Researcher: A phenylalanine on a strand marks this site on head-specific guanylate cyclase from Neoptera, the target of a 70-residue minibinder.

The target sequence is MLFSDIVGFTSICSTATPFMVISMLEMLYKDFDEFCGFFDVYKVETIGDAYCVASGLHRAGIYDAHKVAWMALRMIDACSKHNTHDGQHIKMRIGIHTGTVLAGVVGRKMPRYCLFGHNVTIANKFESGSVECKINISPTTKNWLIKHDDYNNFDLHARDPSCLPKEYTNAEGTCYFLEGYSHPTVECDAKVEHHIEAAMNQINETN

The starting binder is GKYYNYDVLFLKMYFDLVDDDGEEYHLLATEPPSEEEIPSVRKKIIDEAREVFPNIVKQKESAELYRVSN

The two are predicted to dock like this:
Amino acid sequence: MLFSDIVGFTSICSTATPFMVISMLEMLYKDFDEFCGFFDVYKVETIGDAYCVASGLHRAGIYDAHKVAWMALRMIDACSKHNTHDGQHIKMRIGIHTGTVLAGVVGRKMPRYCLFGHNVTIANKFESGSVECKINISPTTKNWLIKHDDYNNFDLHARDPSCLPKEYTNAEGTCYFLEGYSHPTVECDAKVEHHIEAAMNQINETN
Amino acid sequence: GKYYNYDVLFLKMYFDLVDDDGEEYHLLATEPPSEEEIPSVRKKIIDEAREVFPNIVKQKESAELYRVSN
């Protein structure tokens, strides 16, 4: 599960017109919506500057954490291609956690799709525990990312254990910054999007 | 494509809940395989649902094993 938030959104709202803010979000979230389609991940909701996705709700797979991690890397890259009203790049902080949630339809007359459980809260805390332009991943997510040798070449930088949210009590270890990904068939200095595309093409070919 | 010789079994639990206001919930929890026994894992998921939804007046749940190839 991935949570993201725009750094400095309140400041942007105070200095930009409503139309500038709406245009910025629509342009950025158009890219993110395309990524959701490419990675086959579920867009949970967008409230203001928040963007949330989950994989493995109804179509569980062994690469669910990988798809979310790859999407997070694409999201950071996409932010560098979009500007605020004053010409600064959009900056996000991102958190990823892996764990079982209760997901489904609420209501009969006006049904809505919602996620519940402690792991939803924990995922949100990994986002708030990140920093601008960084992807903060839980120990559980890291363990899923390294399970399969063919797709485990993520660039992970361990954080101090004190960076773990207090709500995360179930495992020893630490959180990591996810900095990149490399695929063995792609040149090492190629853009991360080419590495990720190669990985997804290989997965789709074997499935 | 490459073929792998292992089966990965996920536990799927389905919940139909009604709260004291009459609100209906149709939920799915998907648990990856672990070393824990299935009855213990089922109990943990049921306990979490009761903790998340303390005001449930009607609860129905079921479970299945879901095979993930490769």
């Amino acid at each position: 599960m991935l949570f993201s938030d725009i750094v400095g959104f309140t400041s942007i709202c105070s200095t930009a017109t409503p139309f500038m803010v709406i245009s910025m979000l629509e342009m950025l979230y158009k890219d993110f919506d395309e990524f959701c389609g490419f990675f086959d991940v579920y867009k949970v909701e967008t409230i203001g500057d928040a963007y949330c996705v989950a994989s493995g709700l109804h179509r569980a797979g062994i690469y669910d954490a990988h798809k979310v991690a790859w999407m997070a890397l694409r999201m950071i890259d996409a932010c560098s291609k979009h500007n605020t009203h004053d010409g600064q790049h959009i900056k996000m902080r991102i958190g990823i956690h892996t764990g079982t949630v209760l997901a489904g339809v609420v209501g009969r007359k006006m049904p809505r799709y919602c996620l519940f459980g402690h792991n939803v809260t924990i995922a949100n805390k990994f986002e708030s525990g990140s920093v601008e332009c960084k992807i903060n991943i839980s120990p559980t997510t890291k363990n899923w990312l390294i399970k399969h040798d063919d797709y485990n070449n993520f660039d992970l930088h361990a954080r101090d254990p004190s960076c773990l949210p207090k709500e995360y009590t179930n495992a020893e270890g630490t959180c990591y910054f996810l900095e990149g990904y490399s695929h063995p068939t792609v040149e090492c200095d190629a853009k991360v999007e080419h590495h990720i595309e190669a990985a997804m093409n290989q997965i789709n070919e074997t499935n | 494509g490459k073929y792998y010789n292992y089966d990965v079994l996920f536990l799927k639990m389905y919940f139909d809940l009604v709260d004291d206001d009459g609100e209906e919930y149709h939920l799915l929890a998907t648990e990856p395989p672990s070393e824990e026994e299935i009855p213990s894992v089922r109990k943990k998921i049921i306990d979490e649902a009761r903790e998340v939804f303390p005001n449930i007046v009607k609860q129905k749940e079921s479970a299945e094993l879901y095979r993930v190839s490769n």

How do they meet?

Modeller: All structures and outcomes here are computed, not measured. The binder's second strand pairs with the target's backbone at A103, V105 and G107. Binder residues Y25, L27, V52 and F53 gather around that phenylalanine, the target's F116.

Researcher: Is the candidate with Y25→V and T30→Y a stronger binder, a weaker one, or no different?

Modeller: Much weaker, by prediction. On the second strand, binder Y25 lies against target V106 and F116, while T30 hydrogen-bonds to the target's L57 backbone and T100. The candidate has no reliable placement. Valine may reach too little and tyrosine may crowd its neighbours, but their effects can't be separated.

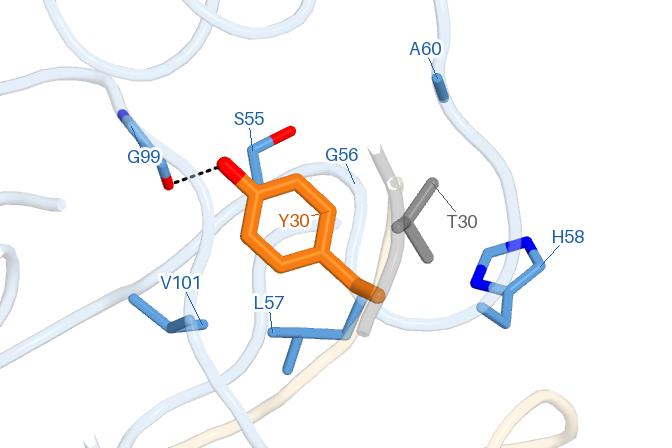
T30→Y near target L57, H58 and A60, with the old side chain gray, the new one orange and target residues blue. Dashes in these pictures mark polar contacts in a single prediction; the text counts only contacts that most of the models share.

Researcher: True or false: E31→R with P32→R strengthens binding.

Modeller: False; predicted binding gets far weaker. Binder E31 hydrogen-bonds to target T100, and P32 rests on target W144. With two arginines ending the strand, the docking becomes uncertain, perhaps because the target's nearby K147 repels them.

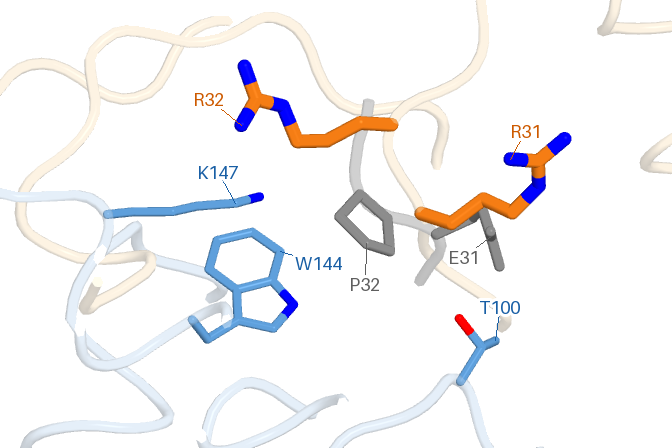
E31→R and P32→R with target T100, W144 and K147.

Researcher: Do L27→E and P32→I make the binder stick better?

Modeller: No, they make modelled binding much worse. Binder L27 covers target A103, G104 and F116, where burying a carboxylate would probably be costly. Isoleucine also replaces the proline against target W144, and neither new side chain can be placed with confidence.

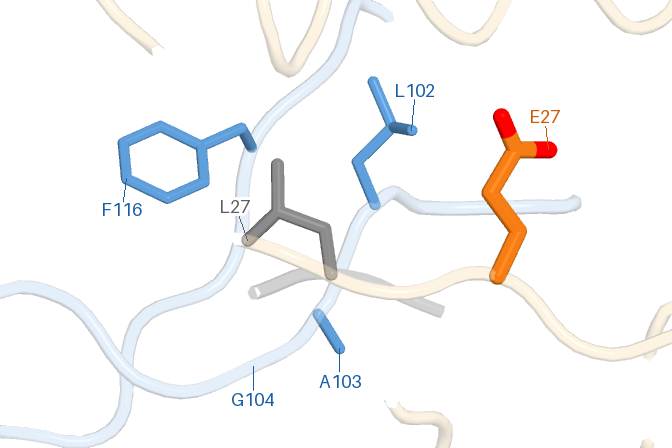
L27→E with target A103, G104 and F116.

Researcher: Which binds more tightly, the candidate with T30→S and E31→G or the working design?

Modeller: The working design, still the starting sequence, is predicted to. The hydrogen bonds to target L57 and T100 are now in doubt, along with the whole pose. Serine keeps a hydroxyl, but both replacements favor strands less, which may loosen this segment.

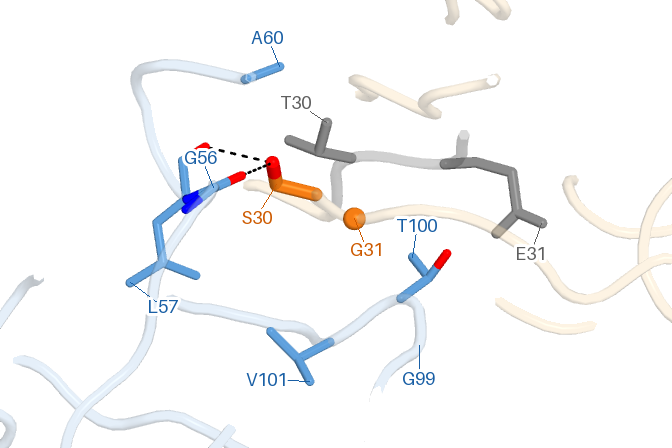
T30→S and E31→G with target L57, A60 and T100.

Researcher: Do P32→E and A49→Q improve complementarity?

Modeller: Yes, computed binding improves, and both enter the working design. Binder E32 keeps proline's contact with target W144 and adds a salt bridge to K147. On the binder's helix, Q49 touches target L102 as alanine does. Binder Y6 gains contact with target I62, while T30 loses its bond to the target's L57 backbone. The charge pair is a plausible cause, though it isn't isolated.

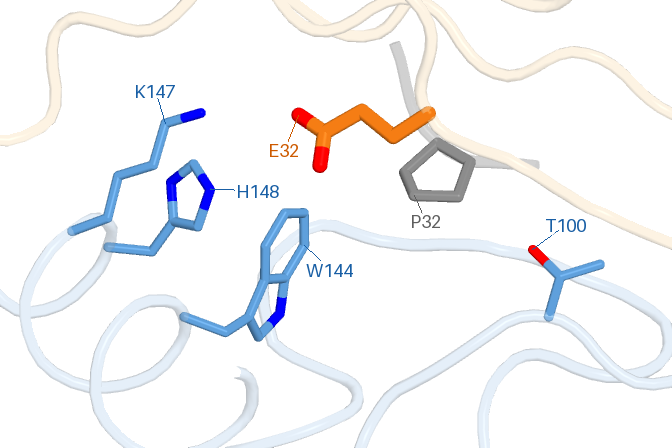
P32→E with target W144, K147 and H148.

Researcher: How would you sort L27→F with A29→N: stronger, weaker or unchanged?

Modeller: Far weaker in the prediction, with no dependable pose. Phenylalanine is hydrophobic but may be too bulky for leucine's place over target A103, G104 and F116. Binder A29 only grazes target T100, V101 and L102, yet asparagine there could disturb the pairing strand.

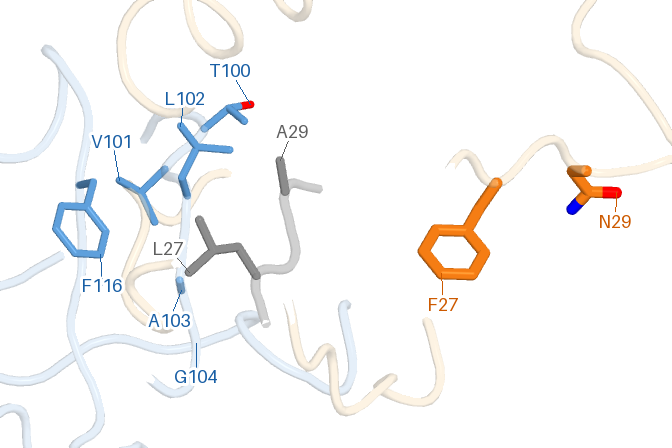
L27→F and A29→N with target L102, A103, G104 and F116.

Researcher: Is it true that L28→H with L65→S strengthens binding?

Modeller: True, predicted binding improves, and both are kept. Binder L28 leans on target H58 and pairs with the A103 backbone. Histidine retains that pairing, nestles against target L57 and A103, and hydrogen-bonds to their backbones and Y113, suggesting this spot suits a polar ring. Position 65, on the third strand, has no lasting target contact either way. Binder Y6, T30 and E31 gain packing against target H148, A60 and T100 respectively, while binder Y25 leaves target F116.

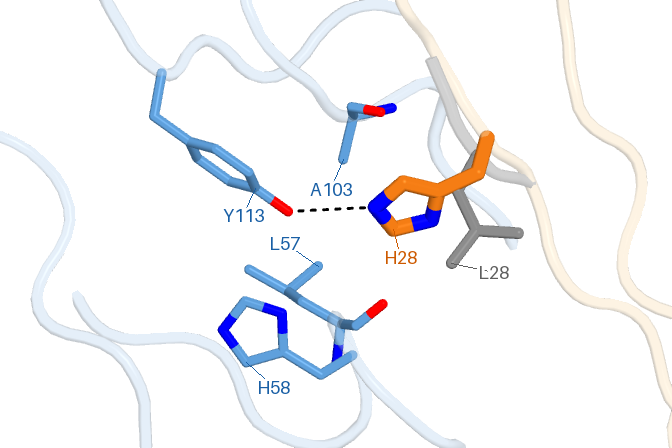
L28→H with target L57, H58, A103 and Y113.

Researcher: Would N5→E with K60→E help the binder hold on?

Modeller: No, expected binding is much worse. Neither binder N5, in a loop, nor K60, on the third strand, steadily touches the target, so contacts don't explain why the pose becomes unreliable.

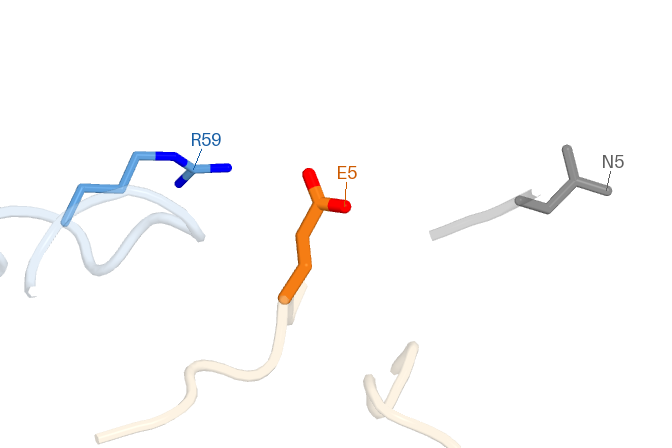
N5→E with target R59.

Researcher: Compare N5→E plus E51→K with the working design. Which binds more tightly?

Modeller: The working design, by a wide predicted margin. The binder's helical E51 also lacks a steady target contact, and the candidate docks uncertainly. This pair makes the binder more positive overall, so added net negative charge can't explain both results.

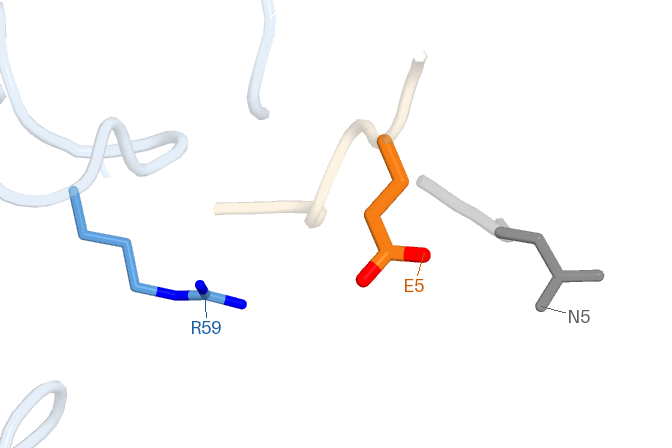
N5→E shown alongside target R59.

Researcher: Does N5→E with S69→N give a better fit?

Modeller: No, modelled binding worsens sharply, leaving no trustworthy pose. Binder S69, in the tail, has no regular target partner to lose. N5→E is the shared suspect in these candidates, although it never appears alone.

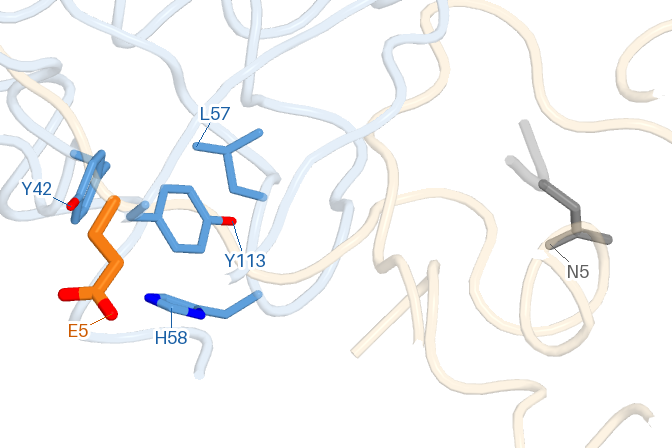
N5→E with target Y42, L57, H58 and Y113.

Researcher: Stronger, weaker or the same for F53→I with V68→I?

Modeller: Much weaker, as computed. Binder F53, in the loop after the helix, meets target F116, and V68 on the third strand meets target I62. Neither isoleucine can be reliably located. Losing the aromatic pairing may matter, as may extra bulk at 68.

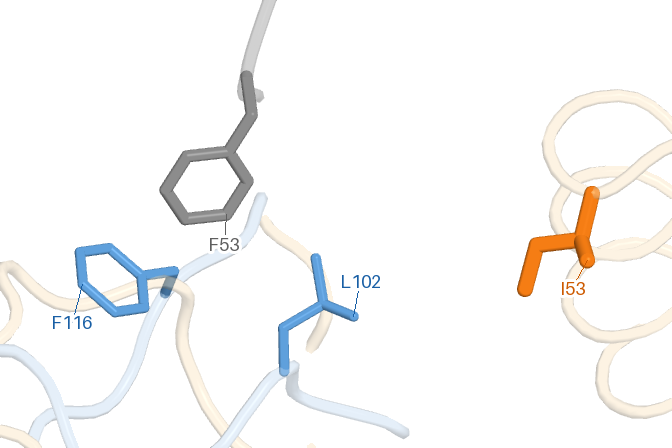
F53→I with target L102 and F116.

Researcher: True or false: K2→N with F15→W tightens binding.

Modeller: False; predicted binding falls steeply. Binder K2 lies against target D150, and F15 on the first strand against target L102. The new arrangement is unresolved, but asparagine removes a positive charge beside an acid, and tryptophan may overfill phenylalanine's space.

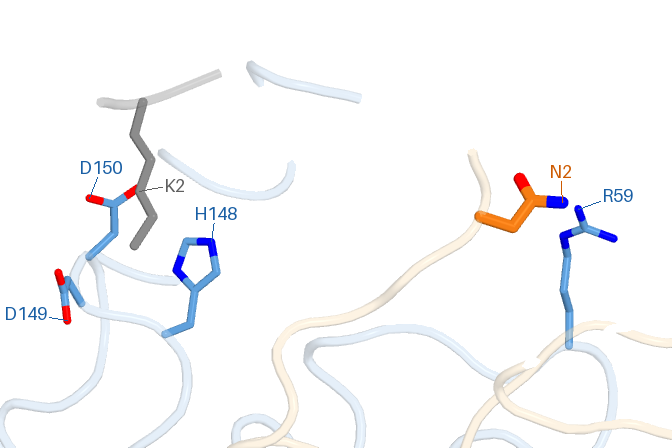
K2→N with target R59, D149 and D150.

Researcher: Does the binder stick better with Q49→K and V68→R?

Modeller: No, it is expected to bind far worse. Binder Q49 and V68 contact target L102 and I62 respectively, and no convincing pose survives their replacement. Both changes put positive charge by hydrophobic side chains, which probably suits neither spot.

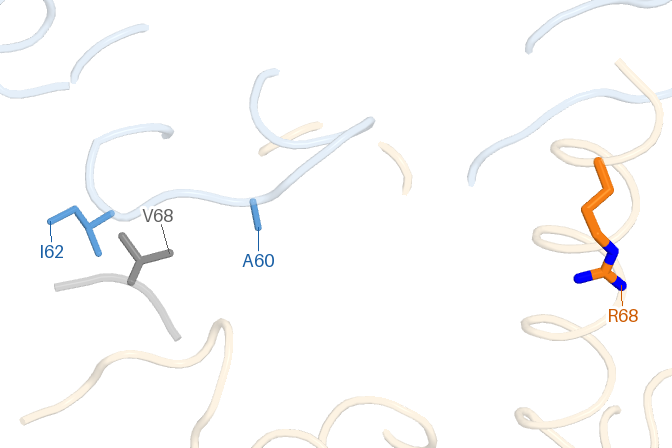
V68→R with target A60 and I62.

Researcher: Which is tighter, the working design or the candidate with L27→A and A29→S?

Modeller: The working design is predicted to be much tighter. The candidate's placement is doubtful, but alanine probably leaves a gap over target A103, G104 and F116, while serine adds polarity at a marginal contact. Charged, larger and smaller replacements for binder L27 all fare badly, though always alongside another change.

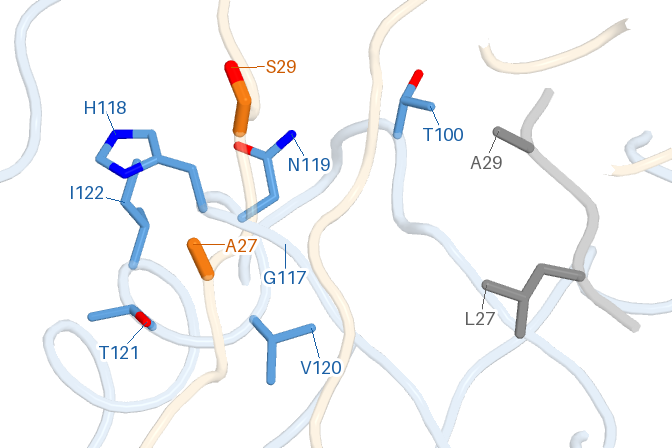
L27→A and A29→S with target T100, G117 and H118.

Researcher: Do P33→A and S69→N improve the match to the target?

Modeller: Yes, predicted binding improves, and both join the working design. Binder position 33, just past the second strand, has no persistent target contact before or after, and N69 only brushes target I62. Contacts hardly explain the gain; removing proline might let the loop relax.

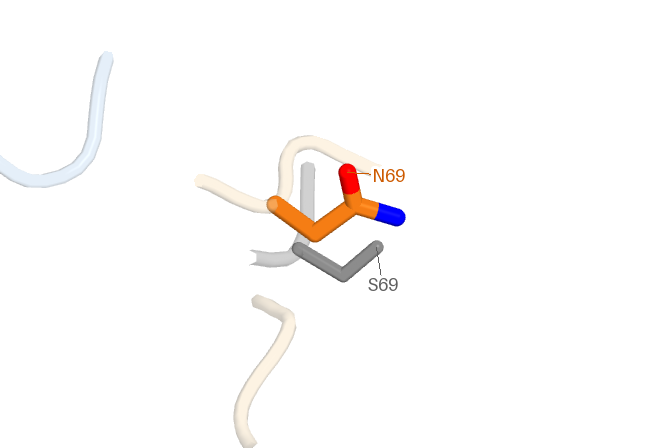
S69→N, with no target residue close enough to be drawn.

Researcher: Where does Y6→H with Y25→W belong: stronger, weaker or unchanged?

Modeller: Weaker, according to the prediction. Binder Y6 sits against target I62 and H148, whereas histidine merely skims H148. Binder W25 keeps target V106 and reaches F116, but binder H28 loses a hydrogen bond to the target's A103 backbone. The added packing apparently doesn't repay those losses.

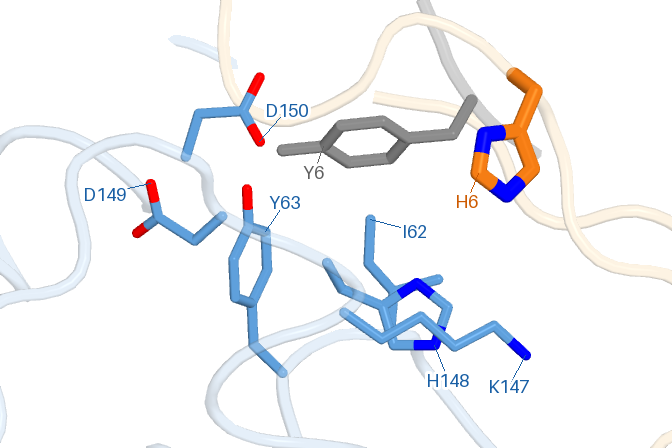
Y6→H with target I62, Y63 and H148.

Researcher: Which design comes out best overall?

Modeller: The one carrying L28→H, P32→E, P33→A, A49→Q, L65→S and S69→N. It has a confidently modelled interface and far better predicted binding than the start.

Its sequence is GKYYNYDVLFLKMYFDLVDDDGEEYHLHATEEASEEEIPSVRKKIIDEQREVFPNIVKQKESAESYRVNN

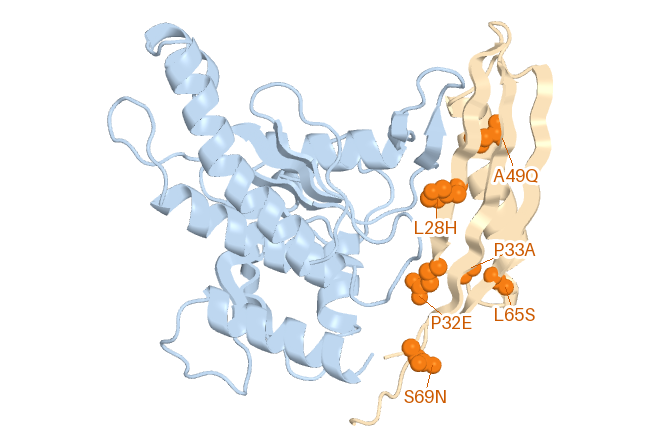
The final complex, with the target pale blue, the binder pale orange and side chains that differ from the start as orange spheres.

Researcher: What does this target want from a binder?

Modeller: The predictions favor a strand whose positions 24, 26 and 28 pair with the target's backbone, supported by hydrophobic side chains: binder L27, V52 and F53 around target F116, and binder F15 on target L102. They also favor a hydrogen-bonding ring at 28 near target Y113, an acid at 32 beside target K147, and tyrosine at 6 across target I62 and H148.

They argue against resizing or charging binder L27, bulk at 15 or 30, positive charge at 31, 32, 49 or 68, and glutamate at 5. Because every candidate pairs two changes, each preference for a single position remains an inference.